# Side-chain recognition between a minibinder and a four helix bundle protein

Target, a four helix bundle protein: MSGVYARNRHLSAQKYFALALEIRAEITKKVTTKQLPKSYRFVFAVPMAETARSLVMNLVKADAFYPNTARNVEERKRFMTLAIADCNQLLQDLQCLKSLNSNISLSWFETLIQNVDDDIKLIKGARSGVKLIGKG

Starting binder, 91 residues: GYEEIYKKFEKKLEEVIENKDKYPSRKAYIDAVEDAVYDYIWDVFLKNFKEVKEARGLIDDDDMETQDVQLELAKAGAKLAQEIISEIFSN

Predicted complex (target, then binder):
């Protein structure tokens, strides 16, 4: 029986990161989707894909700060906060895009919006769980 | 190839400009010009993305390297579209 404590958990095993990757993948696919006019793909979907990449990268950056010092705890939390801000940006962009184009599949939009909202909650939970580890 | 994509765009753009007076408003005309440019940029983007994926052996569109390539090429396309549109309307 393996130990209960997982000191060296990989970022890829974290639910909040897995969901961020899914969000990025779905938004990136919209750049190529026929459901959007081509201008909307470049005007809206490309900036959204940039924000989705930023979401993922801010979580990667947070992970780089092992919480063995108070400064690293602070930086880890700061990058998680920036990831939450990226999620909030995506929510506004998705709702704006939905209001501008009634021809887009509502179920896909609602699923993606729900995933972003869920990831905010998961990242907030992960951020509140960041604590000083070891003898920093 | 790229020459065929450009010739298709050139023909479409000439058609839009020649029929300028048939549009119901200046906005409708501008939209038609922009649509022609974005159709062109889309075709260039698709071809370029396919070629880069083949050159780098990128198979899984969901991995981060492929997504980074796609985003960088799409950003370059968006920039080029704006430059072309600006040139067309610069008198």
């Amino acid at each position: 029986m393996s130990g209960v404590y997982a000191r060296n958990r990989h970022l890829s095993a974290q639910k909040y990161f897995a969901l961020a990757l899914e969000i990025r993948a779905e938004i990136t696919k919209k750049v190529t989707t026929k459901q959007l006019p081509k201008s909307y793909r470049f005007v809206f979907a490309v900036p959204m894909a940039e924000t989705a990449r930023s979401l993922v990268m801010n979580l990667v950056k947070a992970d780089a700060f092992y919480p063995n010092t108070a400064r690293n705890v602070e930086e880890r939390k700061r990058f998680m906060t920036l990831a939450i801000a990226d999620c909030n940006q995506l929510l506004q962009d998705l709702q704006c895009l939905k209001s501008l184009n009634s021809n887009i599949s509502l179920s896909w939009f609602e699923t993606l919006i729900q995933n972003v909202d869920d990831d905010i909650k998961l990242i907030k939970g992960a951020r509140s769980g960041v604590k000083l580890i070891g003898k920093g | 190839g790229y020459e065929e994509i450009y010739k298709k765009f050139e023909k479409k753009l000439e058609e839009v400009i020649e029929n300028k007076d048939k549009y119901p408003s200046r906005k409708a005309y501008i939209d038609a010009v922009e649509d022609a440019v974005y159709d062109y940029i889309w075709d260039v983007f698709l071809k370029n993305f396919k070629e880069v994926k083949e050159a780098r052996g990128l198979i899984d569109d969901d991995d981060m390297e492929t997504q980074d390539v796609q985003l960088e090429l799409a950003k370059a396309g968006a920039k080029l579209a704006q430059e072309i549109i600006s040139e067309i309307f610069s008198n």

The site lies on the target's helices, where a largely nonpolar patch around T28, V31, T32 and F42 is bordered by the charged R24, K38, R41, E50 and R53. The binder's second helix covers target K38 and F42, while its third runs past target R24, T28, E50 and R53.

All structures and outcomes here are computed predictions, plausible but not measured. Each variant carries binder mutations and is compared with the incumbent, the best design so far.

## 1. Y38H

Y38H, in helix 2, is expected to reduce affinity. Tyrosine lies against target K38, S39 and F42, whereas histidine reaches only S39. The smaller, more polar ring probably covers this surface less well.

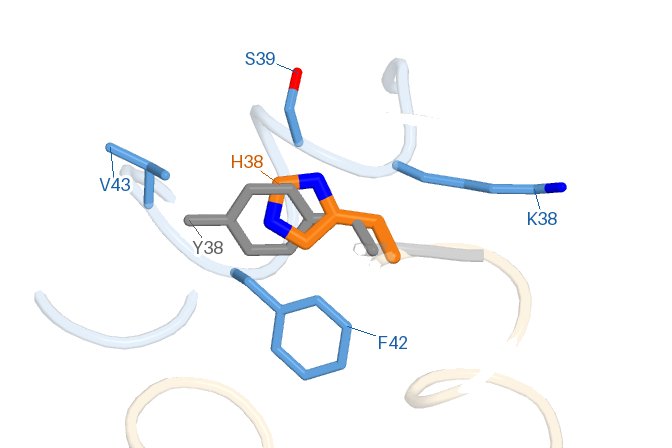
Y38H beside target K38, S39 and F42, with the old side chain gray, the new one orange and target residues blue. Dashes in these pictures mark polar contacts in a single prediction; the description keeps to bonds found in a majority of the models.

## 2. D68S

The helix 3 variant D68S ranks lower. Aspartate forms salt bridges with target R24 and R53, but serine merely grazes R24. Binder Q67 gains contact with target A25, apparently too little to repay the lost charge pairing.

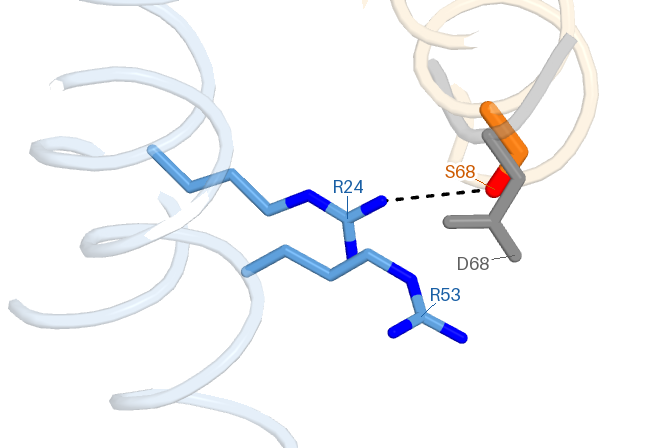
D68S with target R24 and R53.

## 3. D62F + A74R

Together, D62F + A74R are predicted to destabilize the complex greatly. In the incumbent, loop residue D62 pairs with target K29, and A74 in helix 3 sits near target V31, F42 and V46. The variant cannot be placed reliably. Either the lost salt bridge or a bulky charge beside nonpolar residues could be responsible.

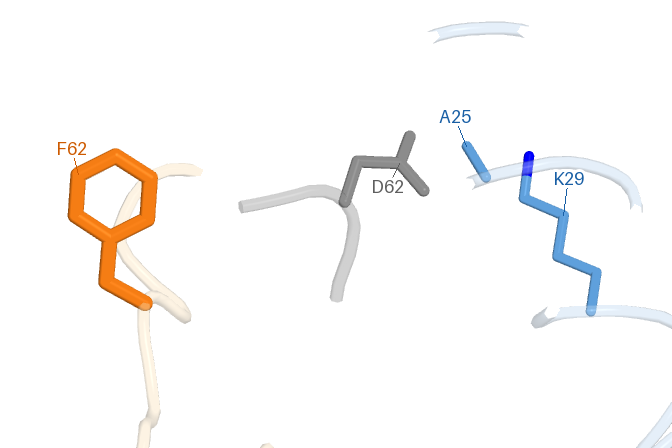
D62F near target A25 and K29, with the variant laid onto the earlier design's pose.

## 4. W42L + K75H

W42L + K75H ranks far lower. The original tryptophan in helix 2 spans target V31, T32, K38, R41 and F42, and the lysine in helix 3 forms a salt bridge with target E50. No dependable pose emerges, and the two effects cannot be separated.

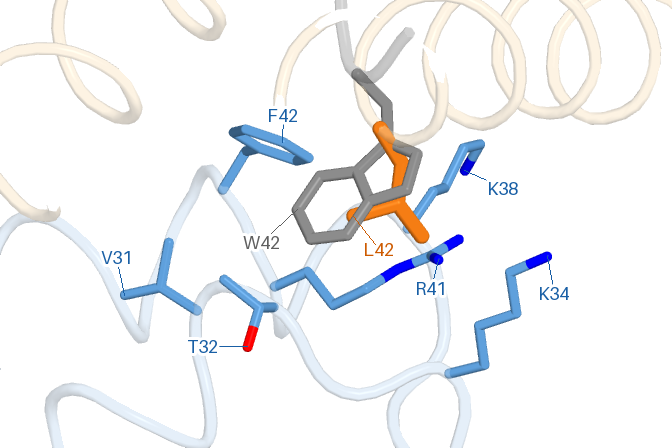
W42L among target V31, T32, K38, R41 and F42.

## 5. W42L

Alone, W42L is expected to hurt. Leucine keeps only target T32 from tryptophan's broad footprint, although binder L46 now touches that threonine too. The loss is milder than in variant 4, suggesting that K75H added to the damage there.

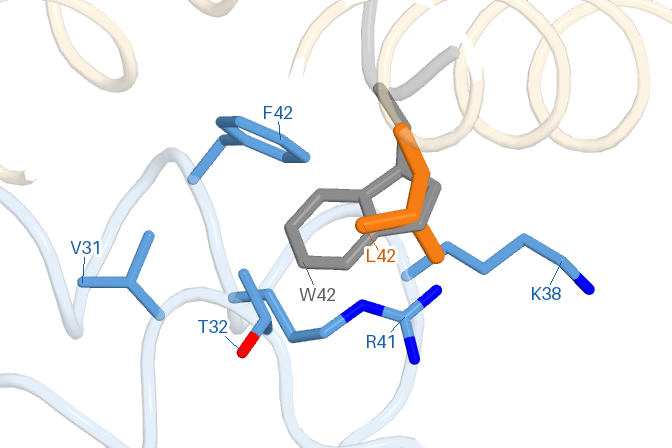
W42L with target T32, K38, R41 and F42.

## 6. Q70L

Q70L, in helix 3, is expected to enhance affinity. Glutamine's hydrogen bond to the backbone of target T28 gives way to leucine packing against target T28 and V31, while binder W42 loses touch with that valine. Burying a nonpolar side chain here seems worth more than the hydrogen bond. This variant becomes the incumbent.

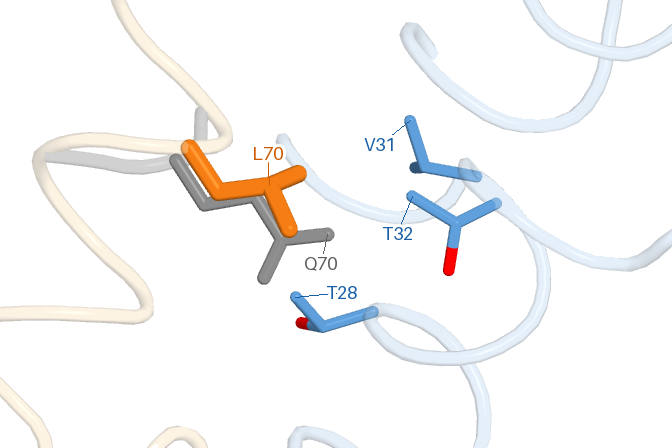
Q70L beside target T28, V31 and T32.

## 7. L70R

With L70R, the design ranks far lower. Leucine rests on target T28 and V31, whereas arginine shifts to V31 and T32 and finds no salt bridge. An unpaired charge is probably costly on this patch, and L70 stays.

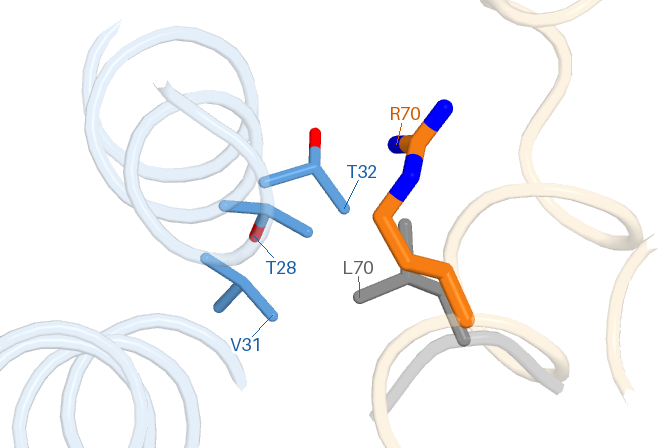
L70R beside target T28, V31 and T32.

## 8. D62Q

The loop mutation D62Q is expected to help. In the incumbent, aspartate now only brushes target K29, and glutamine makes similarly faint contact with target A25 and K29. These contacts do not explain the gain. D62Q is carried forward with Q70L.

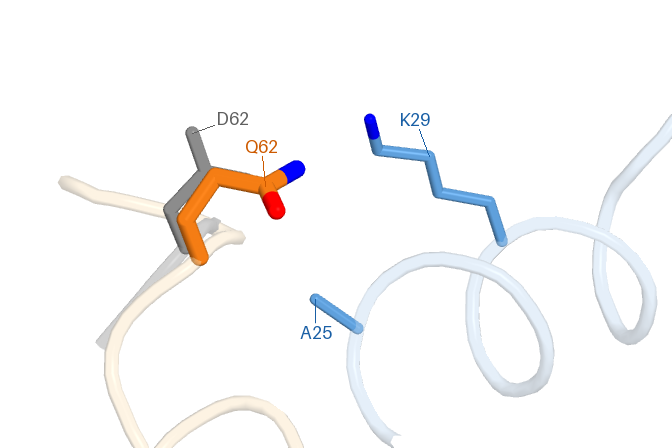
D62Q near target A25 and K29.

## 9. D39N + L71F

D39N + L71F is expected to reduce affinity sharply. Binder D39 in helix 2 had paired with target K38, and L71 in helix 3 had nestled against target A49, E50 and R53. The new pose is uncertain, so lost charge, crowding by phenylalanine or both may be at fault.

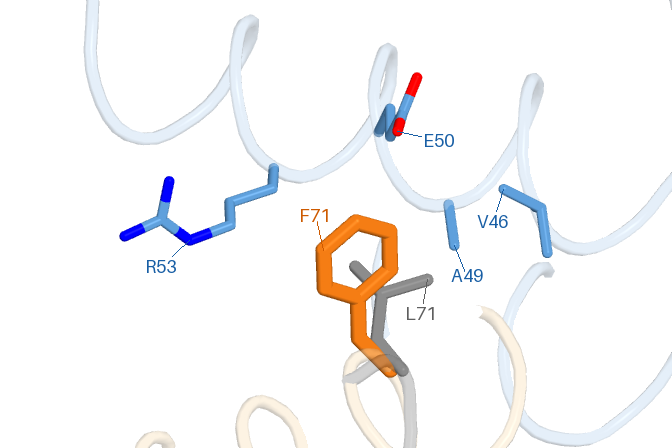
L71F with target A49, E50 and R53.

## 10. W42D

W42D is predicted to destabilize the complex severely. Tryptophan covers target T32, K38, R41 and F42, while the aspartate variant has no reliable placement. Despite the positive charges nearby, a short acid seems a poor substitute for a broad ring.

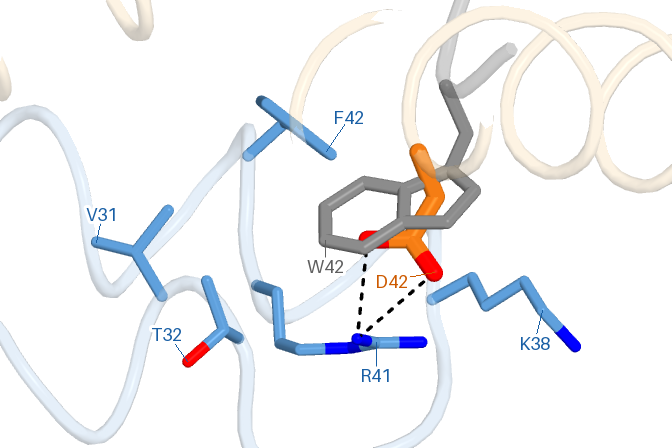
W42D among target T32, K38, R41 and F42.

## 11. Y38T

Y38T ranks far below the incumbent. Tyrosine contacts target S39 and F42, and threonine contacts target K38 and F42. That lysine also gains packing with binder D39 and loses it with binder W42. A short, branched side chain probably cannot supply the ring's surface.

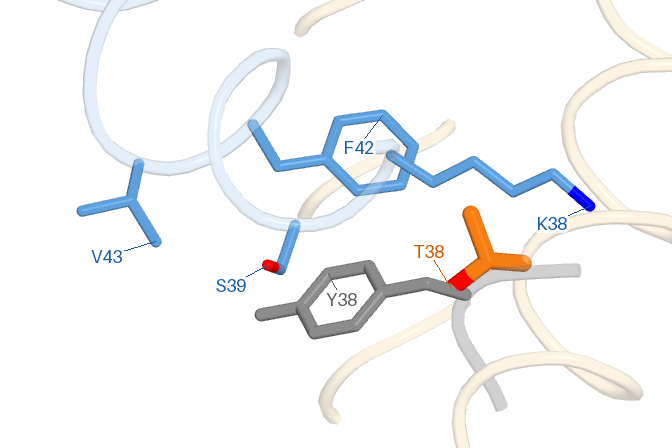
Y38T with target K38, S39 and F42.

## 12. A78R

A78R, in helix 3, is expected to hurt badly. Alanine simply touches target F42. Arginine keeps that contact, donates a hydrogen bond to the same residue's backbone and reaches target V46. The added contacts do not account for the loss, which may reflect the cost of confining a large, charged group in a nonpolar spot.

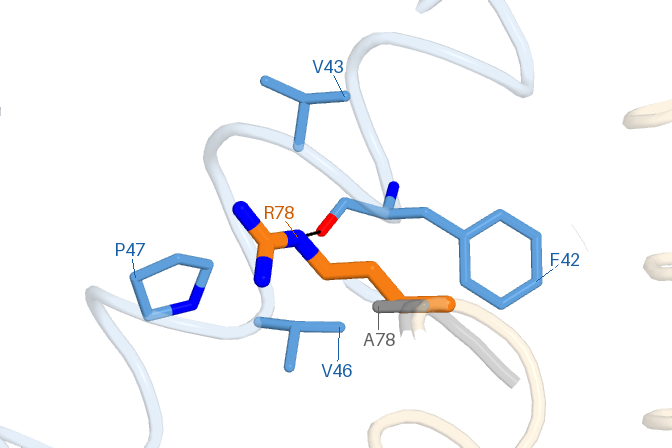
A78R beside target F42, V43 and V46.

## 13. Y38D + K75H

The combination Y38D + K75H ranks far lower. It removes both the ring lying on target S39 and F42 and the lysine that touches target V46 and pairs with E50. Without a trustworthy pose or either mutation tried alone, the blame cannot be divided.

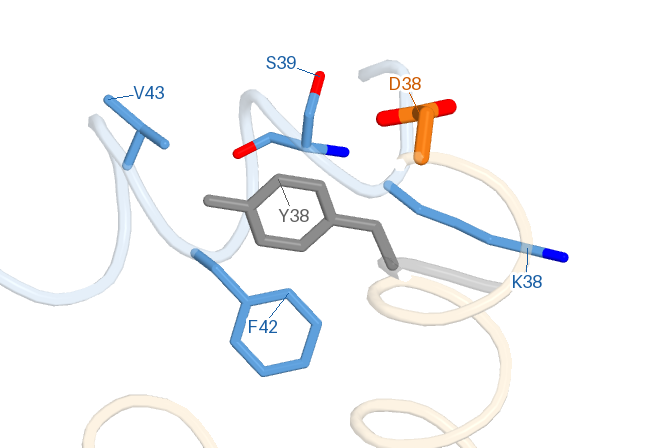
Y38D near target K38, S39 and F42, with the variant laid onto the earlier design's pose.

## 14. W42Q

W42Q is expected to reduce affinity greatly. Glutamine retains target R41 and F42 but gives up tryptophan's contacts with T32 and K38. Binder D39, F45 and L46 pick up packing against target K38, V31 and T32, respectively, yet this apparently cannot replace the aromatic surface.

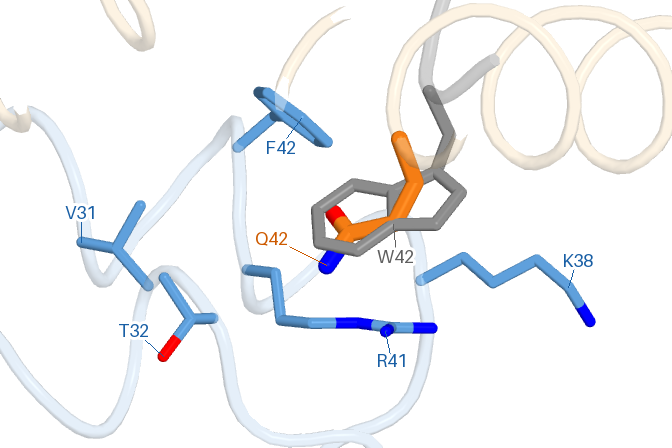
W42Q among target T32, K38, R41 and F42.

## 15. I41V + W42Y

I41V + W42Y, in helix 2, is predicted to stabilize the complex. Valine touches target F42, as isoleucine did. Tyrosine loses target T32 but preserves packing against K38, R41 and F42, adding a hydrogen bond to R41. Binder M64 also meets target M57. A ring with a new polar contact is a plausible explanation, though neither mutation is isolated. Both enter the incumbent.

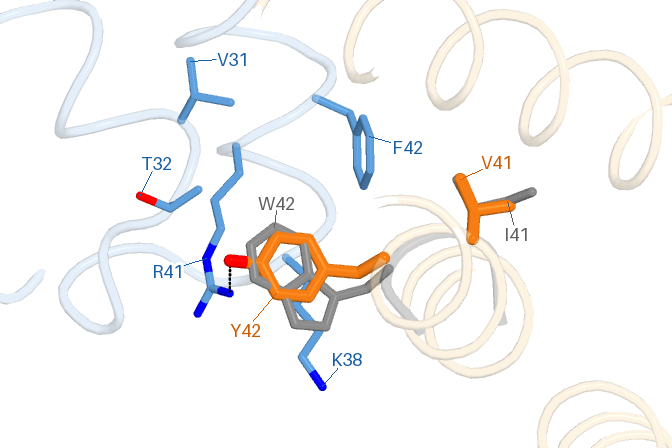
I41V + W42Y with target K38, R41 and F42.

## 16. K75L

K75L ranks much lower. Leucine leans on target V46 in place of lysine's packing and salt bridge with target E50. Binder Y42 gains a hydrogen bond to the backbone of target T32 and binder A74 meets target V46, while binder M64 leaves target M57. The missing charge pair is the likeliest cause.

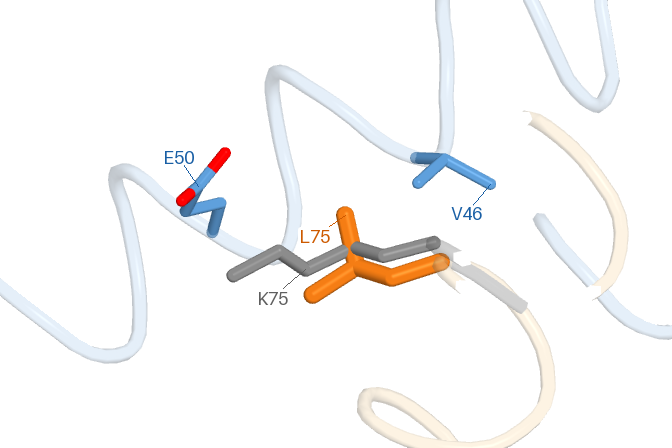
K75L beside target V46 and E50.

## 17. Y38V + Q67M

Y38V + Q67M is expected to hurt greatly. Valine keeps tyrosine's neighbors, target S39 and F42, and adds K38. In helix 3, methionine lies along target R24, A25 and T28 but lacks glutamine's hydrogen bond to R24. Gains elsewhere include a salt bridge from binder D43 to target K38. Losing the ring, the hydrogen bond or both may outweigh them.

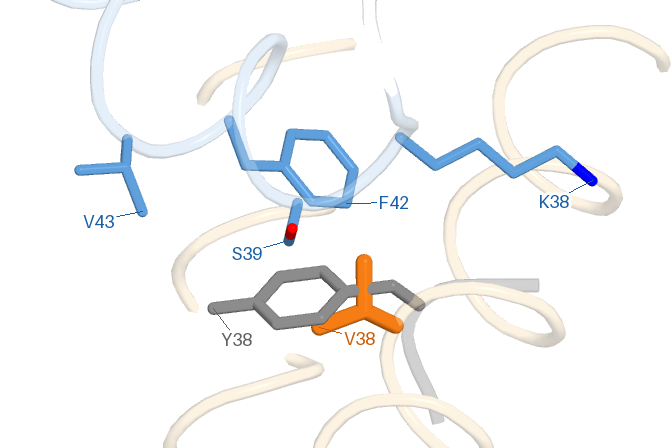
Y38V with target K38, S39 and F42.

## 18. L46P

L46P is predicted to destabilize the complex strongly. Neither side chain makes lasting contact with the target, but proline may distort helix 2. Consistent with this, contacts shift: binder Y38 leaves target S39, and binder Y42 moves from target K38 to K34.

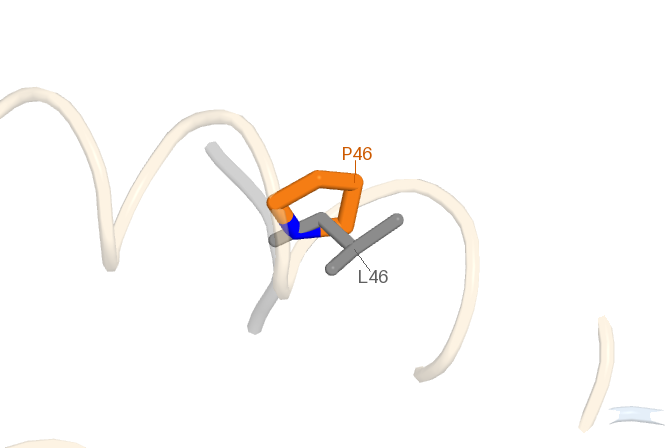
L46P, with the old binder laid onto the new pose and no target residue close enough to be drawn.

## The final design and what the target favors

The best design overall carries I41V + W42Y + D62Q + Q70L. It ranks far higher than the start, and its interface is predicted with confidence.

Final binder: GYEEIYKKFEKKLEEVIENKDKYPSRKAYIDAVEDAVYDYVYDVFLKNFKEVKEARGLIDDQDMETQDVLLELAKAGAKLAQEIISEIFSN

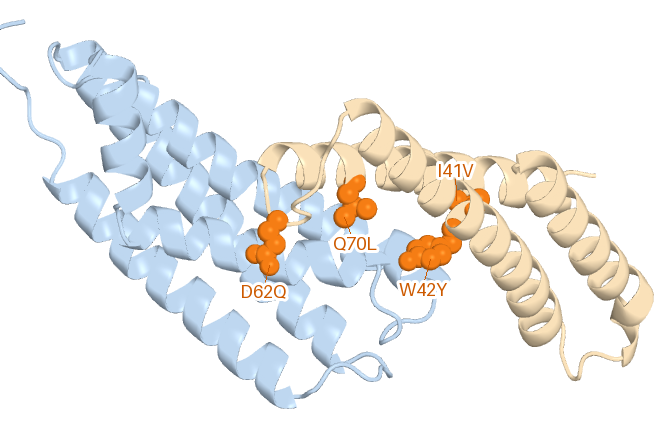
The whole final complex, with the target pale blue, the binder pale orange and side chains that differ from the start as orange spheres.

The predictions favor large aromatic side chains at binder positions 38 and 42, enclosing target F42 with support from binder V41, F45 and a small A78. They also favor leucine at binder position 70, against target T28, and glutamine over aspartate at loop position 62, for unclear reasons.

Around this core, they favor complementary charges: binder D68 facing target R24 and R53, and binder K75 facing target E50. Binder D39, Q67 and L71 supply a salt bridge, a hydrogen bond and nonpolar packing, respectively, but were changed only alongside other residues, so their individual worth is uncertain.

The predictions argue against arginine at binder positions 70 and 78, nonaromatic replacements at 38 and 42, removing the charge at 68 or 75, and proline at 46 within the contacting helix.